# Mutating a minibinder against fibroblast growth factor

The target, a fibroblast growth factor: MGWKLMSNPILSQLPVAAQPKEAAVQSGAGDYLLGIKRLRRLYCNVGIGFHLQVLPDGRIGGVHADTSDSLLELSPVERGVVSIFGVASRFFVAMSSKGKLYGSPFFTEECKFKEILLPNNYNAYECYRYPGMFIALSKNGKTKKGSRVSPTMKVTHFLPRL

The starting binder, 92 residues long: QSVKEQFIDFIFKVFKERGLGFEPSSEFEIDYSSMSDLELYKHSIGGLKAILEVLEDEGKASKSQLKELKRIIKDYEKKAKILEKEEKKKNQ

Modelled complex:
């Protein structure tokens, strides 16, 4: 039985030199940052504070603690657009045409998100395929449909952290 | 045809029918090389269930597509249970 080949993005892993590190890496190589991966937790400051997590069964949720399922790999797809991958669970974060967050076993256009820096230094993550829909967590740590939120709402604000 | 190949073929067809055809890329392919057969079945079941929920929510899949997907999930669950029992016996 054959297994899929391992993804191998090693040619693009450059050290970051400044704060914020993502901004420093953009000097002259912005359109070539497509191989620079970031290991982050995405913190949403609602309720008791929740990190976006990708569970082993492919469900997306929120968790307060620094679990293995909240460790995400953000990979540049193109300038300002990332994929979000659950390192432990091995699913891509995806959003359907109805704004439902789900774990995808395949990288598709629904797995692409615009990473938008907001004035409060949080990021919003807008579905690339279906503009106007955003990743969101409720104050109960559950996902909200991306069609029912906007980037002015705290539920769409994520702080990338280590 | 392997479990991995059956899963990939079915899901590719489903995504193509949703207008989301994709070409595999080594950069964004999931690394399955460290997974046991049990882990692979569990991961596949999770992915198939997530896609089932999406198709039901979107309302565009045919009854036959939903029925086939549910049948595949049930079959994989049966196979995973067999492997799970075998691993428990091995660890006793």
């Amino acid at each position: 039985m054959g297994w899929k080949l391992m993804s191998n993005p090693i040619l693009s892993q450059l050290p970051v030199a400044a704060q914020p590190k993502e901004a420093a890496v953009q000097s002259g190589a912005g359109d070539y940052l497509l191989g620079i991966k970031r290991l982050r937790r995405l913190y949403c400051n609602v309720g008791i504070g929740f990190h976006l997590q990708v569970l082993p069964d492919g469900r997306i949720g929120g968790v307060h603690a620094d679990t293995s399922d909240s460790l995400l790999e953000l990979s540049p797809v193109e300038r300002g657009v990332v994929s979000i991958f659950g390192v432990a669970s091995r699913f891509f974060v995806a959003m359907s045409s109805k704004g439902k967050l789900y774990g995808s076993p395949f990288f598709t256009e629904e797995c692409k998100f615009k990473e938008i820096l907001l004035p409060n230094n949080y990021n919003a993550y807008e579905c690339y395929r279906y503009p106007g829909m955003f990743i969101a967590l409720s104050k109960n740590g559950k996902t909200k449909k991306g069609s029912r939120v906007s980037p002015t709402m705290k539920v769409t604000h994520f702080l990338p952290r280590l | 045809q392997s479990v991995k190949e059956q899963f990939i073929d079915f899901i590719f067809k489903v995504f193509k029918e949703r207008g989301l055809g994709f070409e595999p890329s080594s950069e964004f392919e999931i690394d399955y090389s460290s997974m046991s057969d049990l882990e692979l079945y569990k991961h596949s079941i999770g992915g198939l269930k997530a896609i089932l929920e999406v198709l039901e929510d979107e309302g565009k899949a045919s009854k036959s597509q939903l029925k086939e997907l549910k049948r595949i999930i049930k079959d994989y669950e049966k196979k995973a249970k067999i492997l799970e029992k075998e691993e428990k016996k091995k660890n006793q």

The target site combined an exposed hydrophobic patch (F85, F91, F92, P105, F106, F107) with Y102 and charged residues such as R59, R90, K100, E110 and K145. The binder met it with helix 1, helix 2 and the long loop between them.

All structures and binding outcomes here were computed, not measured. Each variant was made by mutating the incumbent, the best binder so far, and was then compared with it.

## K4Q and I30T

K4, in helix 1, grazed target G2 and W3, while loop residue I30 packed against target F85, R90, F92 and P105. The variant was predicted to bind worse and was dropped. The pose shifted, and neither new residue kept a steady contact. Threonine, smaller and more polar, probably suited the hydrophobic patch less well.

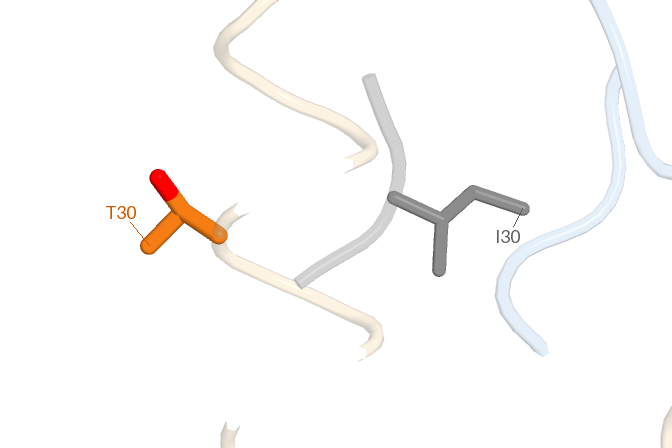
I30T, with no target residue near enough to draw; close-ups show old side chains in gray, new ones in orange and target residues in blue. Each close-up shows one of several predicted models, with close polar atoms joined by dashes; only those that persist from model to model count as bonds in the text.

## F28P

Loop residue F28 lay against target V77, F92 and F107. The modeled complex suggested that proline here greatly loosened binding. In a shifted pose, P28 still touched target F92 and F107 but lost V77. Its short reach and restricted backbone may both have hurt.

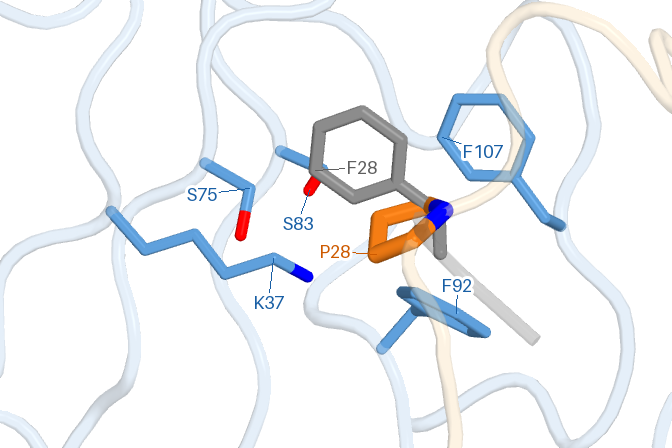
F28P near target F92 and F107.

## S2A, F28V and Y32N

S2 had no steady contact, F28 sat on the hydrophobic patch, and loop residue Y32 brushed target R90 and P105. With these mutations, binding was expected to weaken. N32 hydrogen-bonded to target R90, but the pose shifted and V28 only skimmed target A17 and K37. Binder I30 also lost some packing, so a new hydrogen bond apparently did not repay the lost hydrophobic contact.

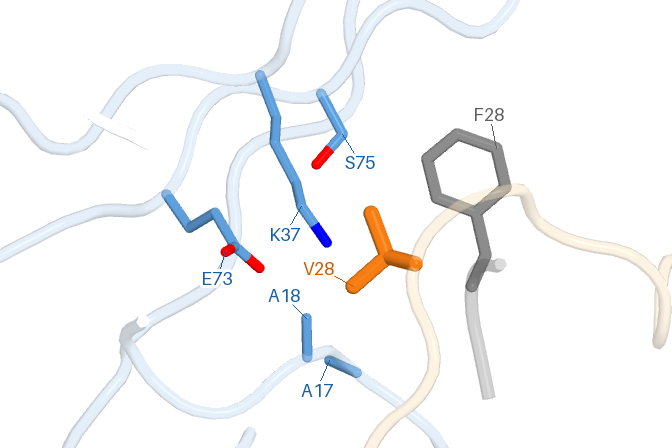
F28V near target A17 and K37.

## I30Y, E53K and E58Q

I30 packed on the hydrophobic patch. In helix 2, E53 formed salt bridges with target R59 and K100, and E58 hydrogen-bonded to target S97. This binder was predicted to grip far worse, and had no reliable pose. Placing lysine opposite two positive residues was a plausible cause, though the other mutations may have contributed.

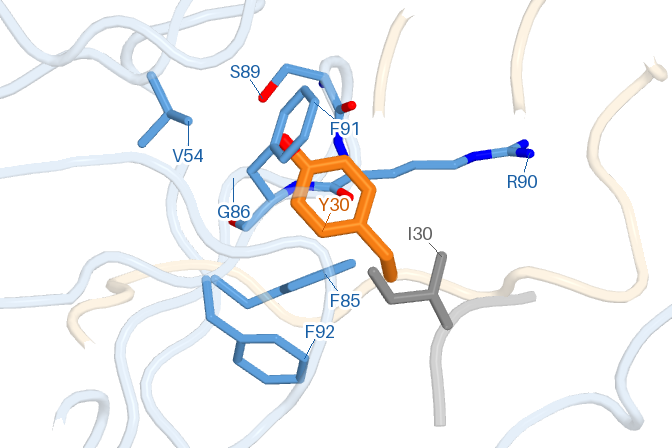
I30Y on the incumbent's pose, near target F85, R90 and F92.

## E27W and V54F

Loop residue E27 lightly touched target L34, G35 and K37; V54, in helix 2, packed on target S96 and Y102. According to the prediction, the pair made the binder far worse at holding the target. It docked differently, with W27 on target L11, P105 and F106, and F54 on target T108. The larger rings may not have fitted the original arrangement.

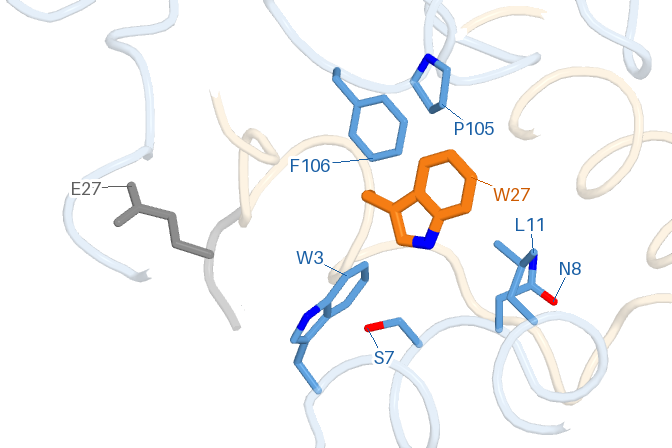
E27W near target L11, P105 and F106.

## I8D and I30D

I8, in helix 1, had no steady contact, whereas I30 touched four target residues. The model indicated that two aspartates would probably compromise binding. In a shifted pose, D8 met target P15, and D30 kept target F85 and formed a salt bridge with R90. That charge pair seemingly could not offset lost packing, including binder I11's on target F106.

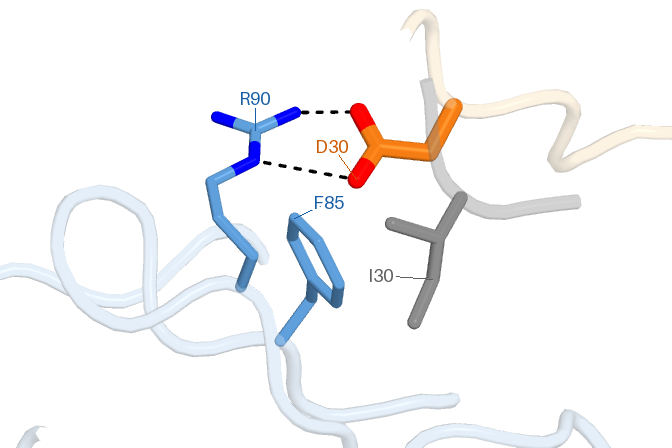
I30D near target F85 and R90.

## I11F, E29N and A50Q

I11, in helix 1, packed on target F106; loop residue E29 grazed target L5 and S7; and A50, in helix 2, touched target Y102. This variant was predicted to bind better and became the incumbent.

As the pose shifted, F11 covered target P105 and F106, and N29 hydrogen-bonded to the backbone of target F107. Q50 reached target G58, R59 and Y102 and bonded to the G103 backbone. A broader ring and two amides able to pair with exposed backbone plausibly helped, but their separate shares were unknown.

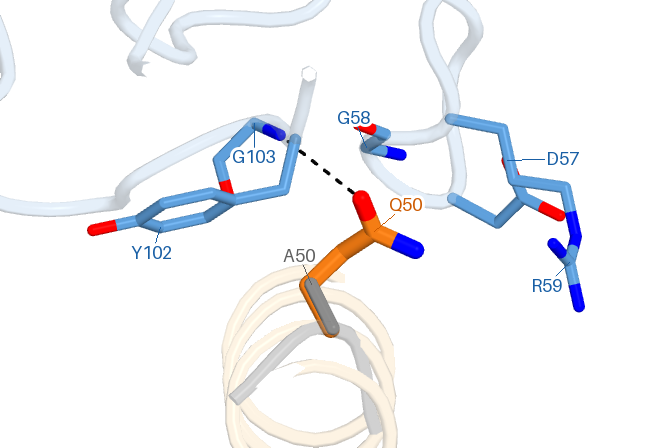
A50Q near target G58, R59, Y102 and G103.

## E23N, F28D and I30T

In the loop, E23 had no steady contact, F28 packed on target F107, and I30 on target F85, R90 and P105. The modeling pointed to much looser binding and produced no dependable pose. Making both hydrophobic residues polar probably left the loop poorly matched to the patch.

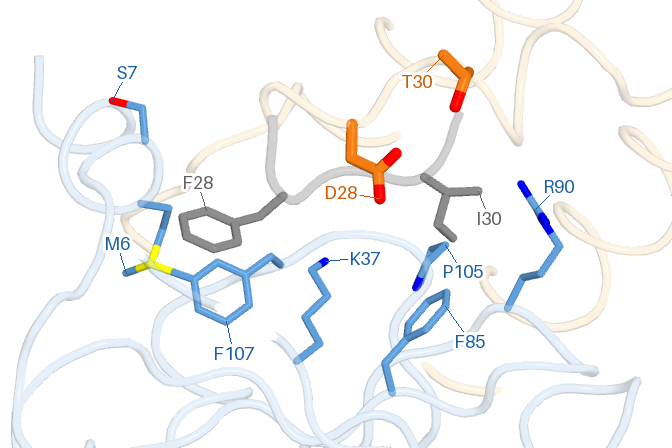
F28D and I30T on the incumbent's pose, near target F85, R90, P105 and F107.

## F22L, E23N and F28L

Loop residue F22 rested on target F106 and T108, E23 was free, and F28 touched target F107. With these mutations, binding was expected to stay about the same, so the incumbent remained. L22 kept target F106, N23 brushed target L11, and L28 packed on target F92 and F107. Neither 22 nor 28 seemed to require an aromatic ring.

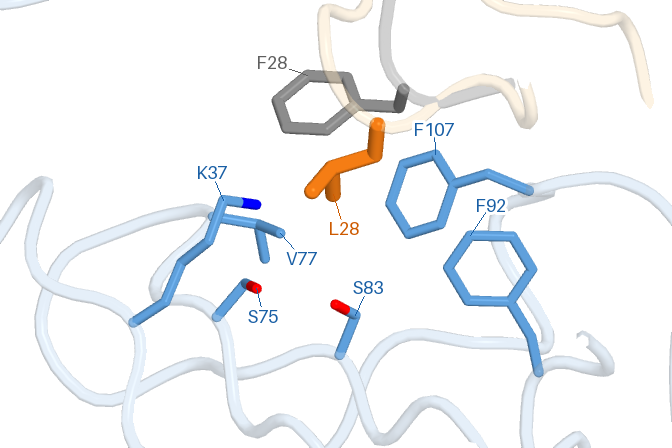
F28L near target F92 and F107.

## F7I

F7, in helix 1, packed on target P105 and F106. With isoleucine, the binder was predicted to grip better, and it became the incumbent. I7 itself made no steady contact, but the pose shifted: binder F15 regained target F106, R18 hydrogen-bonded to target Y102, and E58 to the target S97 backbone. Removing the ring may have let its neighbors settle more favorably.

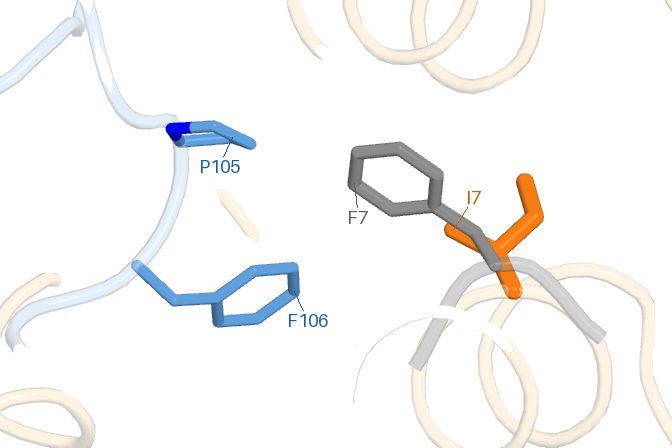
F7I near target P105 and F106.

## D31G, Q50E and E53Y

Loop residue D31 grazed target R90, Q50 bonded to the target G103 backbone, and E53 paired with target R59 and K100. According to the prediction, the variant held the target about equally well, and it was not kept. E50 preserved glutamine's contacts, while Y53 packed on and hydrogen-bonded to target K100. These may have compensated for the lost salt bridges.

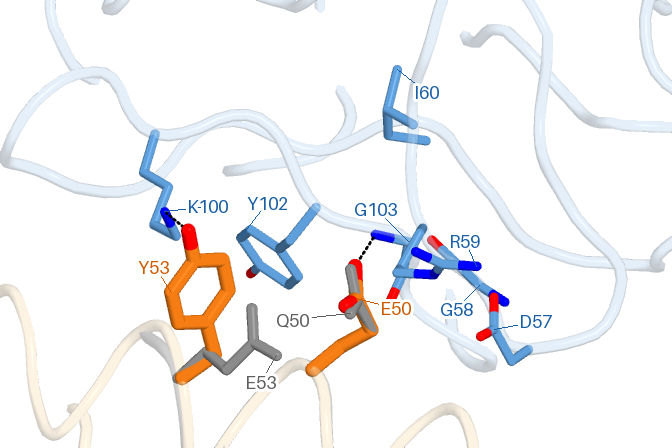
Q50E and E53Y near target R59, K100, Y102 and G103.

## F11M, V54P and D57E

F11 covered target P105 and F106, V54 touched target S96 and Y102, and D57, in helix 2, paired with target K145. Binding would probably suffer, the model indicated. M11 kept its partners and E57 its salt bridge, but P54 lost target Y102, and binder E53 lost target R59 as the pose shifted. Proline, which disrupts helical hydrogen bonding, was the likeliest culprit.

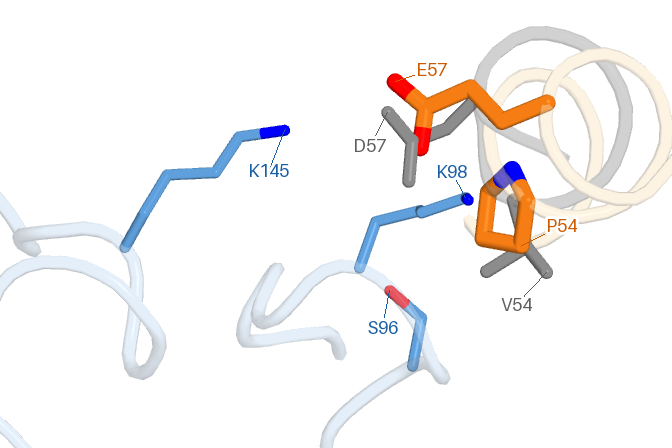
V54P and D57E near target S96, K98 and K145.

## F28M and I30P

In this incumbent, F28 packed on target F92, and I30 had no steady contact. The variant was predicted to bind better and replaced it. M28 lay on target F107, P30 packed on target F85 and F92, and binder N29 gained target F106. Flexible methionine and a loop-stiffening proline may together have seated the loop more snugly.

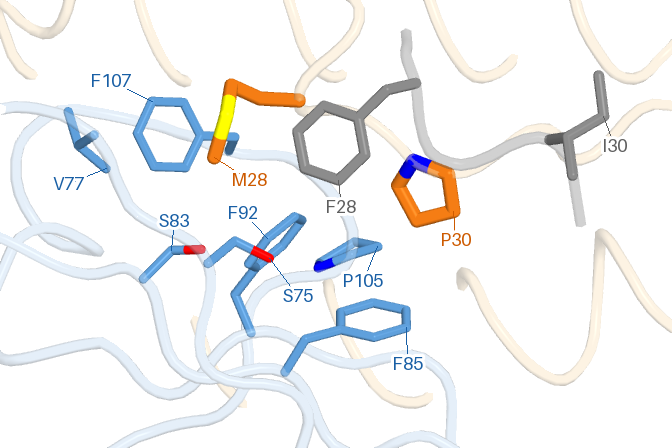
F28M and I30P near target F85, F92 and F107.

## R18K, P30Y and G47H

R18, in helix 1, bonded to target Y102 and E110, and P30 packed on target F85 and F92. G47, in helix 2, skimmed target D57, F91, G103 and P105. The modeling suggested far looser binding, with no trustworthy pose. Crowding at 30 or 47 was possible, as was the loss of arginine's hydrogen bonds.

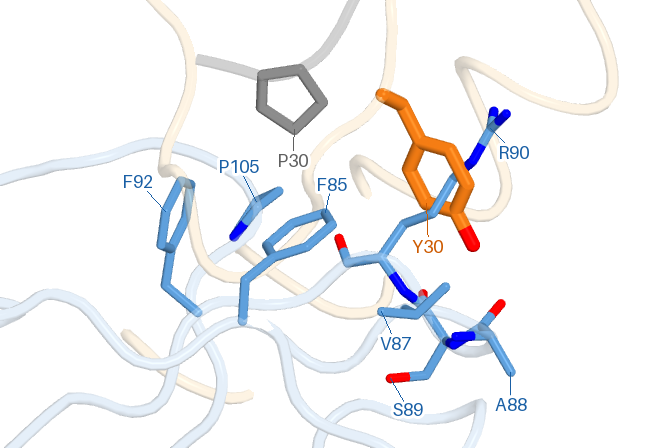
P30Y on the incumbent's pose, near target F85, R90 and F92.

## D75S

D75, in helix 3, had no steady target contact. Binding was expected to remain about the same with serine, and the incumbent stayed. S75 likewise lay outside the interface.

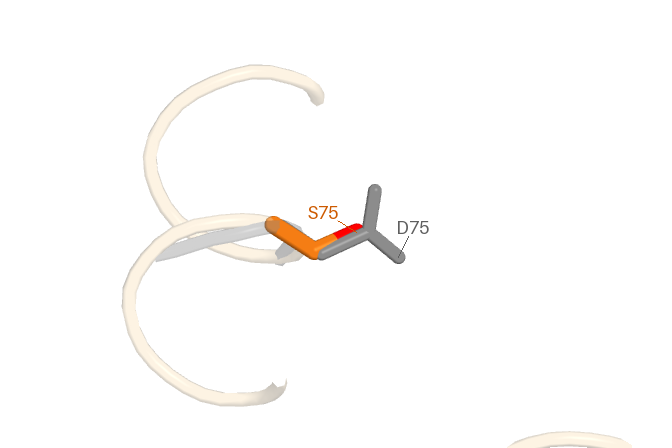
D75S, with no target residue near enough to draw.

## V3A and I72T

Neither V3, in helix 1, nor I72, in helix 3, steadily touched the target. The variant was predicted to grip about as well and was set aside. Neither replacement made contact.

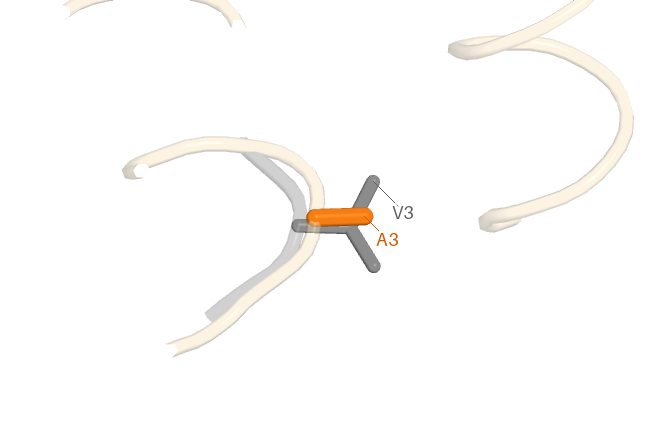
V3A, with no target residue close enough to show.

## S26D

Loop residue S26 had no steady partner. According to the prediction, aspartate left binding essentially as it was, so it was not adopted. D26 brushed target F107 and binder N29 lost its packing on target F106, both apparently minor changes.

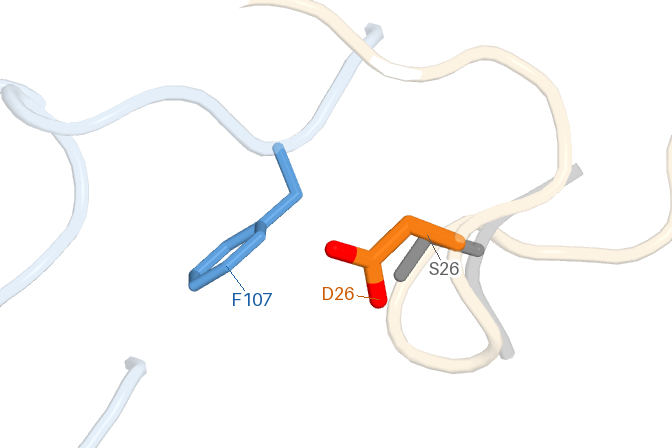
S26D near target F107.

## S25E

S25, also in the loop, made no steady contact. In the model, glutamate left binding about the same and was not retained. E25 found no partner for its charge.

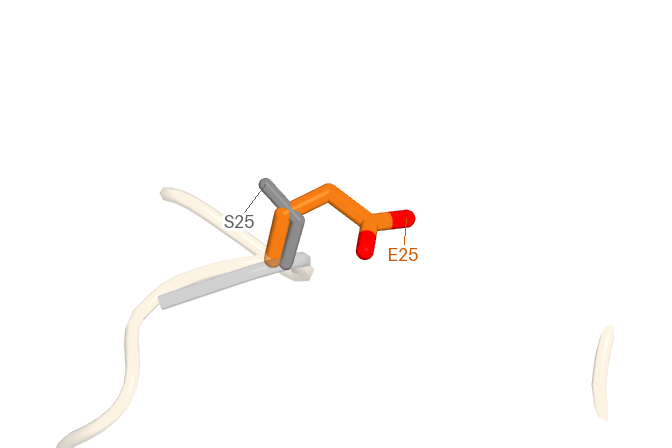
S25E, with no target residue near enough to draw.

## The final design

The best design carried F7I, I11F, F28M, E29N, I30P and A50Q. It was predicted to bind far better than the start, with a confidently modeled interface.

Its sequence: QSVKEQIIDFFFKVFKERGLGFEPSSEMNPDYSSMSDLELYKHSIGGLKQILEVLEDEGKASKSQLKELKRIIKDYEKKAKILEKEEKKKNQ

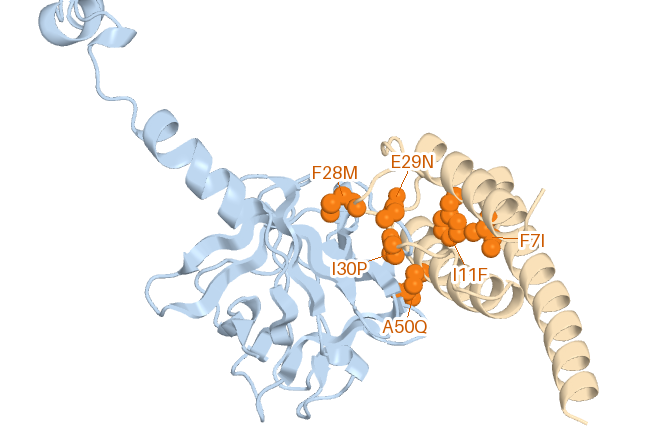
The final complex, with the target pale blue, the binder pale orange and mutated side chains as orange spheres.

## What this target wants

The predictions favored hydrophobic cover for target P105 and F106, supplied by binder I8, F11, F15 and F22, with isoleucine preferred to phenylalanine at 7. In the loop, they favored a sizable nonpolar residue at 28 and a compact one at 30, facing target F107, F85 and F92.

Around this patch, the best model bonded to the target backbone through binder N29, Y32, H43, Q50 and E58. It also paired binder R18 with target E110, binder E53 with target R59 and K100, and binder D57 with target K145.

The predictions disfavored proline at 28. They also disfavored variants carrying polar residues or tyrosine at 30, valine or aspartate at 28, lysine at 53, phenylalanine or proline at 54, or histidine at 47, although these always came with other mutations. Changes at 3, 25, 26, 72 and 75 made little predicted difference.